# Mutating a minibinder against a DUF424 family protein

The target is a DUF424 family protein from Infirmifilum.

Target sequence: MRRIAVKVHTSGQYTLLAMCDEDLLGKEVNHGRVRVKFTEGFFGDNLLDPDSPELDAMLARADSITAFGRTCVERLARTFPSVSEAMIEVGGIPHVQIFKVPFE

Starting binder sequence: GDDGAEVEFRFYFENGTAVLRIAVESPPPDDDDDDDDDADAFLRWLREIPKVLEEAARDNSGVSKAQMQAAIDLFEASQGDLFEVIDN

Here is the predicted structure of the unmutated complex.
């Protein structure tokens, strides 16, 4: 089963969960004149199975999520079904950006 | 119709969480480089996200301005790590 690379970034109390498919680490893709870089420094803190309880907890805690790859997007769609409508492609790679807005 | 470079956003409420969808509905401005039309749309998408977050905080009482500024700051910092624009 393909794993997901994850890293949490913070600004004050606000968090961004960076996720990419394991096989993207260390690679670059081009989307026209835009280069996308999948560095271990941005994504590669840990490798998790898509079904792991640790990933469940990270998804629950994150304030925002930046995700690249089919495995990542499919996993996110299980938790946030509307993700399939928010997905775009960048250099042939599925990508989604989520911002959580808790009410109440 | 052709509304120019209009950005459409929508909140999806799923299990107490809102997920923001942001899309560009209009074609990009005229550019003769076909390979760069998708890049231009993507770069516009990136530039519109901070504006949409500011509007969300302004227009929705459940969204803190301070939280949205932190989201913008972190998003913009991440863009420099993720994306490089290749000028030719």
């Amino acid at each position: 089963m393909r794993r997901i690379a994850v890293k949490v970034h913070t600004s004050g109390q606000y968090t961004l969960l960076a996720m990419c498919d394991e096989d993207l680490l260390g690679k670059e893709v081009n989307h026209g004149r835009v280069r996308v870089k999948f560095t271990e420094g941005f994504f590669g803190d840990n490798l998790l199975d898509p079904d792991s309880p640790e990933l469940d907890a990270m998804l629950a805690r994150a304030d925002s999520i930046t995700a690249f790859g089919r495995t990542c997007v499919e996993r996110l769609a299980r938790t946030f079904p509307s993700v399939s409508e928010a997905m775009i492609e960048v250099g042939g790679i599925p990508h989604v950006q989520i911002f959580k807005v808790p009410f109440e | 119709g052709d509304d120019g470079a209009e950005v459409e956003f929508r909140f999806y409420f799923e299990n107490g969480t809102a997920v923001l969808r942001i899309a560009v509905e209009s074609p990009p401005p005229d550019d003769d480089d076909d390979d760069d039309d998708d890049a231009d749309a993507f770069l516009r998408w990136l530039r519109e996200i901070p504006k949409v977050l500011e509007e969300a905080a302004r227009d929705n009482s459940g969204v803190s301005k301070a939280q949205m500024q932190a989201a913008i700051d972190l998003f913009e910092a991440s863009q420099g790590d993720l994306f490089e624009v290749i000028d030719n």

All structures and effects on binding are computed estimates, and none has been tested by experiment.

## 1. D38K/W45Y/L74I/I86E

Q: Is D38K/W45Y/L74I/I86E favourable or unfavourable for binding?

A: Favourable, by prediction, and this mutant becomes the working design. Binder E86 trades isoleucine's packing for a salt bridge with target R35, while Y45 hydrogen-bonds to target Q97, where tryptophan only packed. Binder K38 adds packing against target H31, and I74 keeps most of leucine's contacts. Better polar pairing may explain the gain, but no mutation is tested alone.

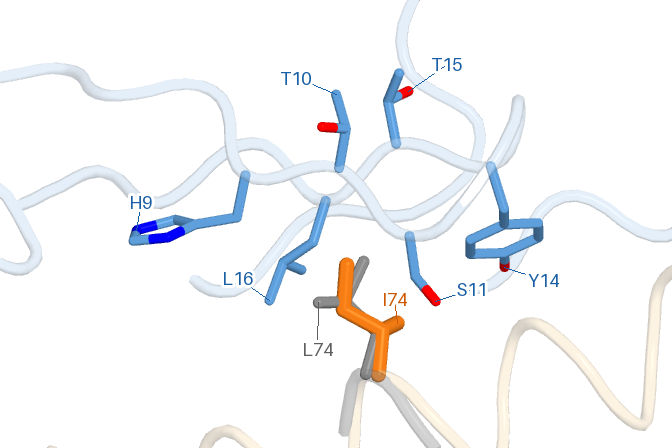
L74I beside target H9, Y14 and L16, with the old side chain gray, the new one orange and target residues blue. Throughout, dashed lines are the polar contacts of just the one model drawn; only those that persist from model to model count as bonds in the text.

## 2. N15R/F42Y/M68E/E84L

Q: Does binding get worse or better with N15R/F42Y/M68E/E84L?

A: Far worse, the prediction suggests, and no reliable bound arrangement emerges. In the working design, F42 on helix 1 nestles against target H31, V34, I88 and V90, and binder M68 touches target V101. Adding a hydroxyl or a charge at these largely nonpolar sites could be costly, though the cause remains uncertain.

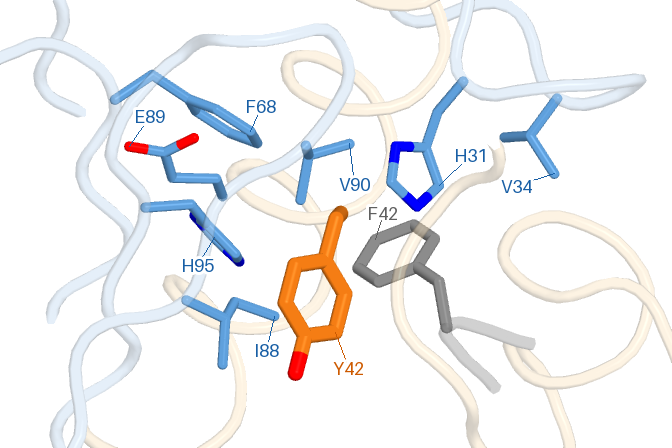
F42Y, overlaid on the earlier design's pose, near target H31, V34, I88 and V90.

## 3. I49Y/L82W/F83Y/E84D

Q: Does I49Y/L82W/F83Y/E84D leave binding intact?

A: No, it is predicted to impair binding severely. Binder residue 49 shifts from target F99 to Q97, and binder Y83 loses target F68, which the tryptophan now touches. Binder D84 keeps both salt bridges. Three enlarged side chains, two with new hydroxyls, may fit this hydrophobic surface poorly.

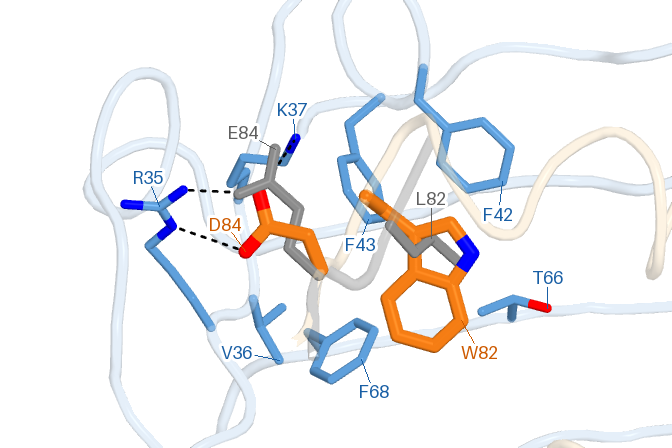
L82W/E84D beside target R35, K37, F42, F43 and F68.

## 4. L20V/D36E

Q: Is the L20V/D36E mutant a weaker or stronger partner for the target?

A: Apparently neither, as modelled, so it is not kept. On binder strand 2, V20 retains the backbone hydrogen bond with target F99 and adds contact with target V101. The longer E36 on helix 1 reaches target R33 to form a salt bridge. These extra contacts bring no evident benefit.

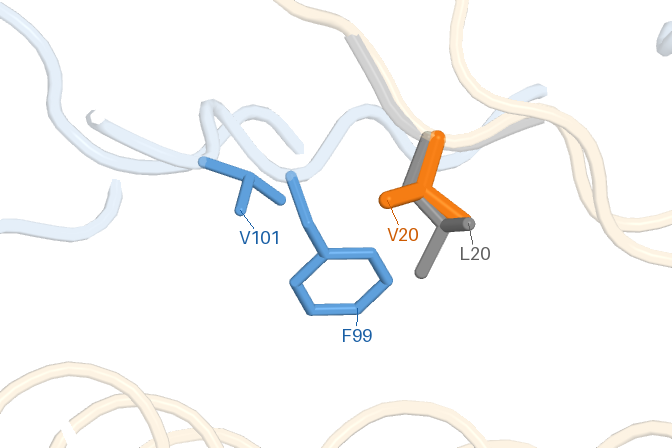
L20V beside target F99 and V101.

## 5. D35E/N60F/I74T/E84L

Q: Is D35E/N60F/I74T/E84L favourable or unfavourable for binding?

A: Neither; it looks neutral in the prediction, and the working design stands. The smaller T74 on helix 2 keeps target Y14 and L16 but loses H9 through S11. Binder L84 gives up salt bridges with target R35 and K37 while preserving its backbone hydrogen bond, which suggests those bridges are dispensable here.

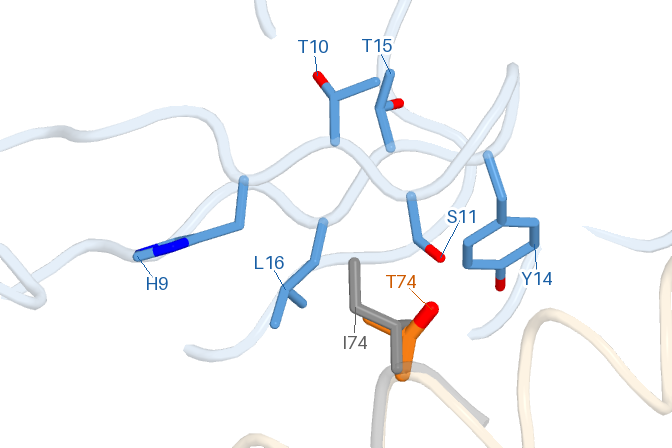
I74T beside target H9, T10, S11, Y14 and L16.

## 6. A70Q/N88Q

Q: Does binding get worse or better with A70Q/N88Q?

A: Most likely neither, by prediction, and both mutations are left behind. Binder Q70 rests against target Y14 as alanine does, and the binder's last residue makes no lasting contact in either form. A few contacts lapse elsewhere without apparent cost.

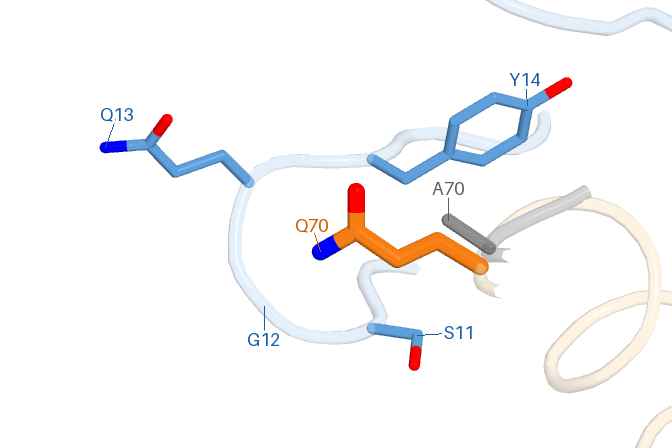
A70Q near target S11, G12, Q13 and Y14.

## 7. K38R/N88Y

Q: Does K38R/N88Y leave binding intact?

A: Yes, predicted binding is essentially untouched, and the working design stays. Binder R38 reproduces lysine's packing and hydrogen bond with target H31. That bond uses the binder's backbone, which may explain why a similar side chain serves equally well. Binder Y88 finds no steady partner.

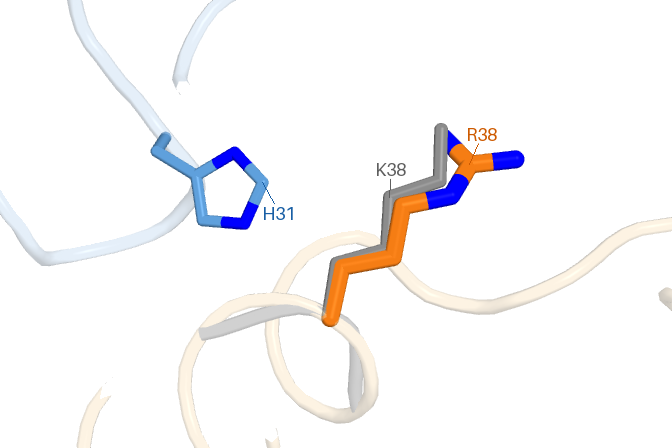
K38R beside target H31.

## 8. R21Q/N60V/F75Y/D81E

Q: Is the R21Q/N60V/F75Y/D81E mutant a weaker or stronger partner?

A: Stronger, it appears from the prediction, and it becomes the working design. On binder strand 2, Q21 exchanges arginine's bonds to target E85 for a hydrogen bond with target S82. The loop's new valine packs against target F103, which asparagine only grazes. These gains may outweigh binder Y75's looser contact with target Q97 and F99. Binder E81 still touches target F42.

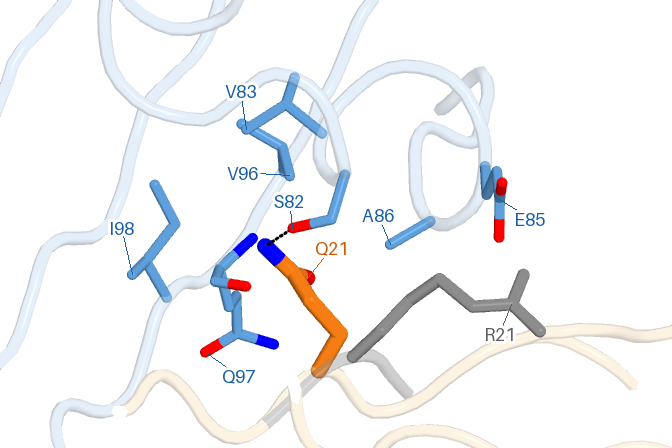
R21Q beside target S82, E85 and A86.

## 9. F42K/Y45F/M68K/L82A

Q: Is F42K/Y45F/M68K/L82A favourable or unfavourable for binding?

A: Strongly unfavourable, as computed, with no dependable placement of the binder. Binder K42 puts a charge where phenylalanine meets target V34, I88 and V90, and binder F45 lacks the hydroxyl for bonding to target Q97. L82A removes most of a side chain lying against target F42, F43 and F68. Any of these could contribute.

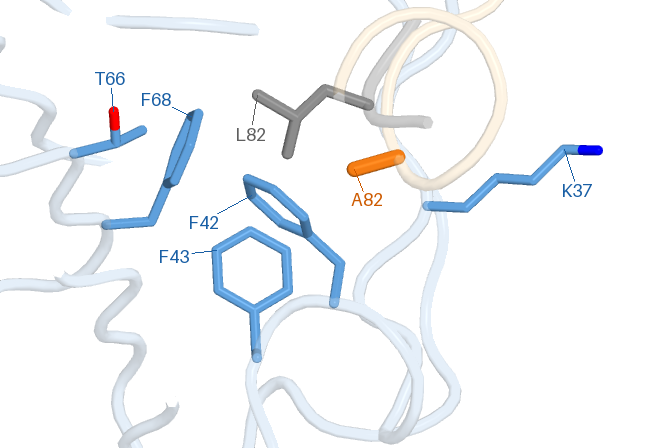
L82A beside target K37, F42, F43 and F68.

## 10. E81D/L82Y

Q: Does binding get worse or better with E81D/L82Y?

A: Worse, according to the prediction. Both helix 2 residues keep their partners, including target F42, F43 and F68 for the tyrosine, so the contacts do not explain the drop. Leucine may fit this aromatic cluster better, but the return to aspartate could also matter.

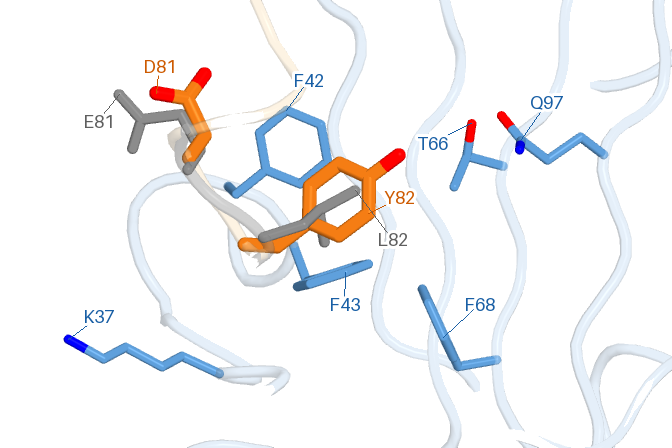
E81D/L82Y beside target K37, F42, F43 and F68.

## 11. E14Q/L20F/V24I/L82E

Q: Does E14Q/L20F/V24I/L82E leave binding intact?

A: No, predicted binding falls sharply, and the complex cannot be modelled with confidence. In the earlier arrangement, L82E would press a charge against three target phenylalanines, while L20F might crowd the strand pairing at target F99. Both explanations are inferences.

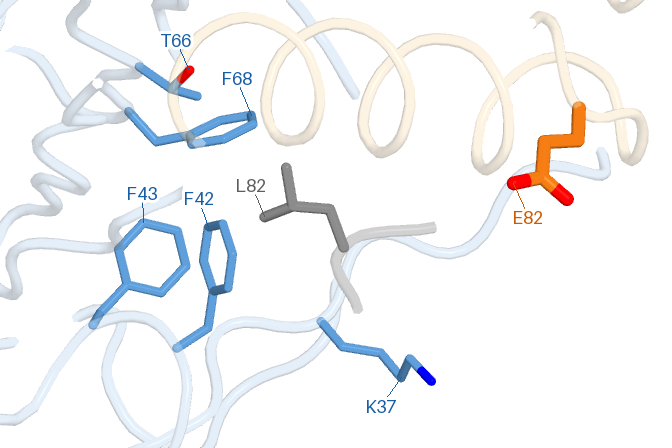
L82E, overlaid on the earlier design's pose, near target F42, F43 and F68.

## 12. Y12H/D35E/A39M/S78K

Q: Is the Y12H/D35E/A39M/S78K mutant a weaker or stronger partner?

A: Much weaker, as modelled. Binder H12 lacks tyrosine's hydrogen bond to target E85. On helix 1, E35 loses target G32, M39 touches it instead, and D40 loses its salt bridge with target R33. Binder K78 brings a charge beside target H9 and F42. The damage may be spread over several sites.

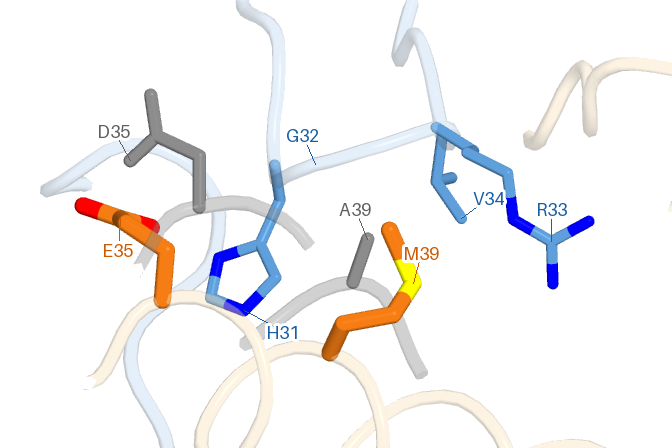
D35E/A39M beside target H31, G32, R33 and V34.

## 13. L43Q/I74H/S78F/E86W

Q: Is L43Q/I74H/S78F/E86W favourable or unfavourable for binding?

A: Highly unfavourable, by prediction. Binder Q43 sets a polar amide against target V34, and binder W86 cannot form a salt bridge with target R35. On helix 2, H74 and F78 both touch target L16 and may crowd that surface. Binder K38 also loses its hold on target H31.

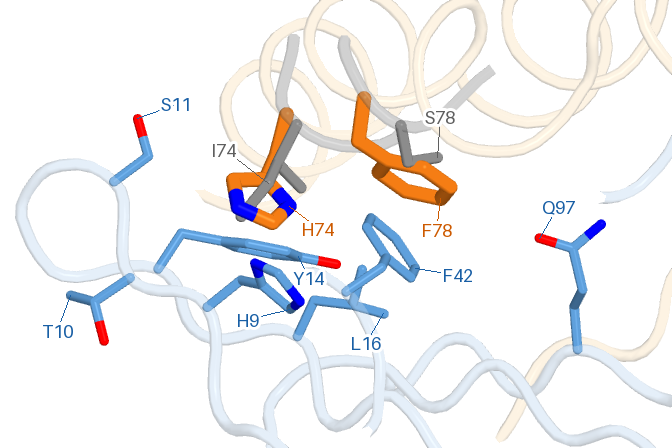
I74H/S78F beside target H9, Y14, L16 and F42.

## 14. A18L/A23F

Q: Does binding get worse or better with A18L/A23F?

A: Better, the prediction suggests, and this mutant becomes the working design. Binder L18 keeps the backbone hydrogen bond with target V101 and extends to target F103. Binder F23 lies against target E85 and A86, where alanine makes no stable contact. Both strand 2 mutations plausibly fill unused space, though their shares are unknown.

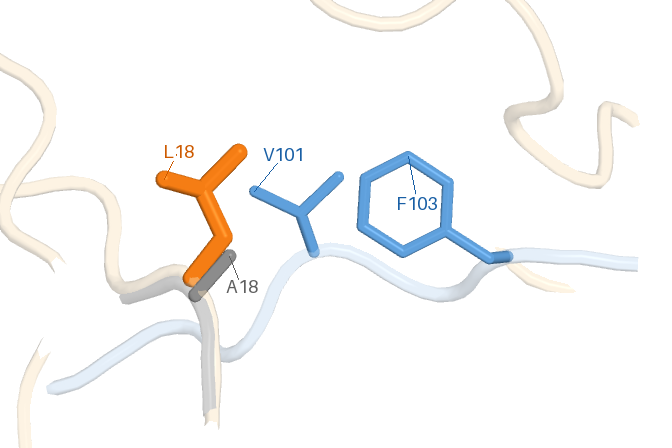
A18L beside target V101 and F103.

## 15. Y12E/D40E

Q: Does Y12E/D40E leave binding intact?

A: No, it is expected to impair binding. Binder E12 loses tyrosine's hydrogen bond to target E85 and may repel that like-charged residue. Binder E40 preserves the salt bridge with target R33, making Y12E the likelier cause, though it is not tested alone.

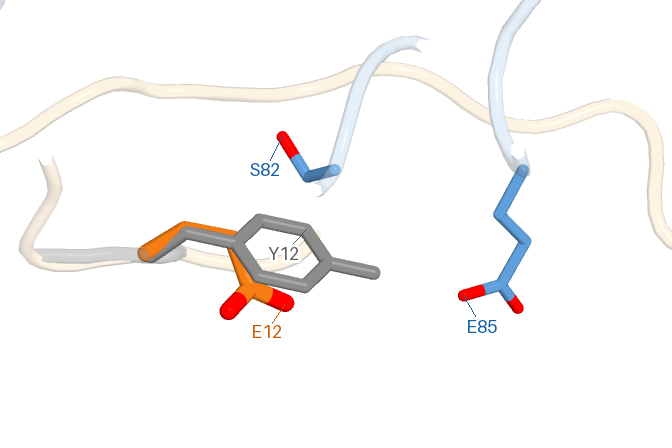
Y12E beside target S82 and E85.

## 16. L18Y/F23R/A39K/D40E

Q: Is the L18Y/F23R/A39K/D40E mutant a weaker or stronger partner?

A: Far weaker, it appears from the prediction. Binder Y18 keeps its backbone bond but stops packing against target V101, and binder R23 only skims target E85 and A86. On helix 1, K39 meets target H31 and G32 while its neighbour K38 lets go. Looser packing on strand 2 probably contributes.

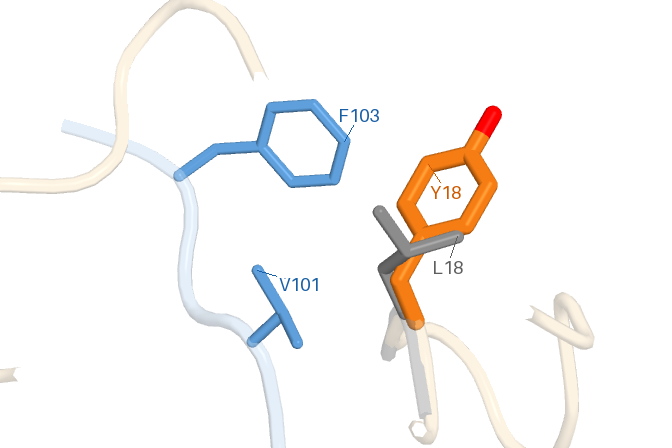
L18Y beside target V101 and F103.

## The resulting design

The best design is mutant 14, which also carries the mutations of mutants 1 and 8. It is predicted to bind far better than the starting design, with a confidently modelled interface.

Final sequence: GDDGAEVEFRFYFENGTLVLQIFVESPPPDDDDDDDDKADAFLRYLREIPKVLEEAARDVSGVSKAQMQAAIDIYEASQGELFEVEDN

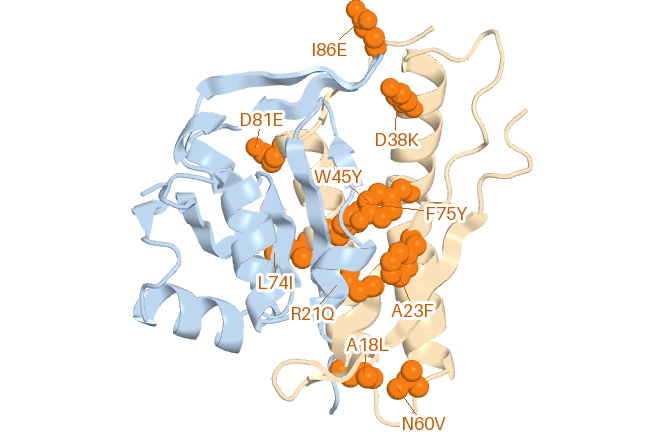
The final complex, with the target pale blue, the binder pale orange and side chains that differ from the start as orange spheres.

## What this target wants

The predictions favor backbone pairing along two stretches of the target: binder residues 18 and 20 with target V101 and F99, and binder residues 82, 84 and 86 with target K37, R35 and R33.

Around these, they favor well-sized hydrophobic side chains. Binder L82 meets target F42, F43 and F68; binder F42 meets target V34, I88 and V90; binder L18 and V60 meet target F103; and binder F23 covers target E85 and A86. The preferred designs also use neutral hydrogen-bonding groups, with binder Y12, Q21 and Y45 reaching target E85, S82 and Q97, respectively.

The predictions disfavor mutants that replace binder L82 or F42, remove the tyrosine at 12, or enlarge the small residues at 39 and 78, although each such mutation comes with others. Binder positions 36, 70 and 88 look tolerant, and an added salt bridge does not necessarily improve predicted binding.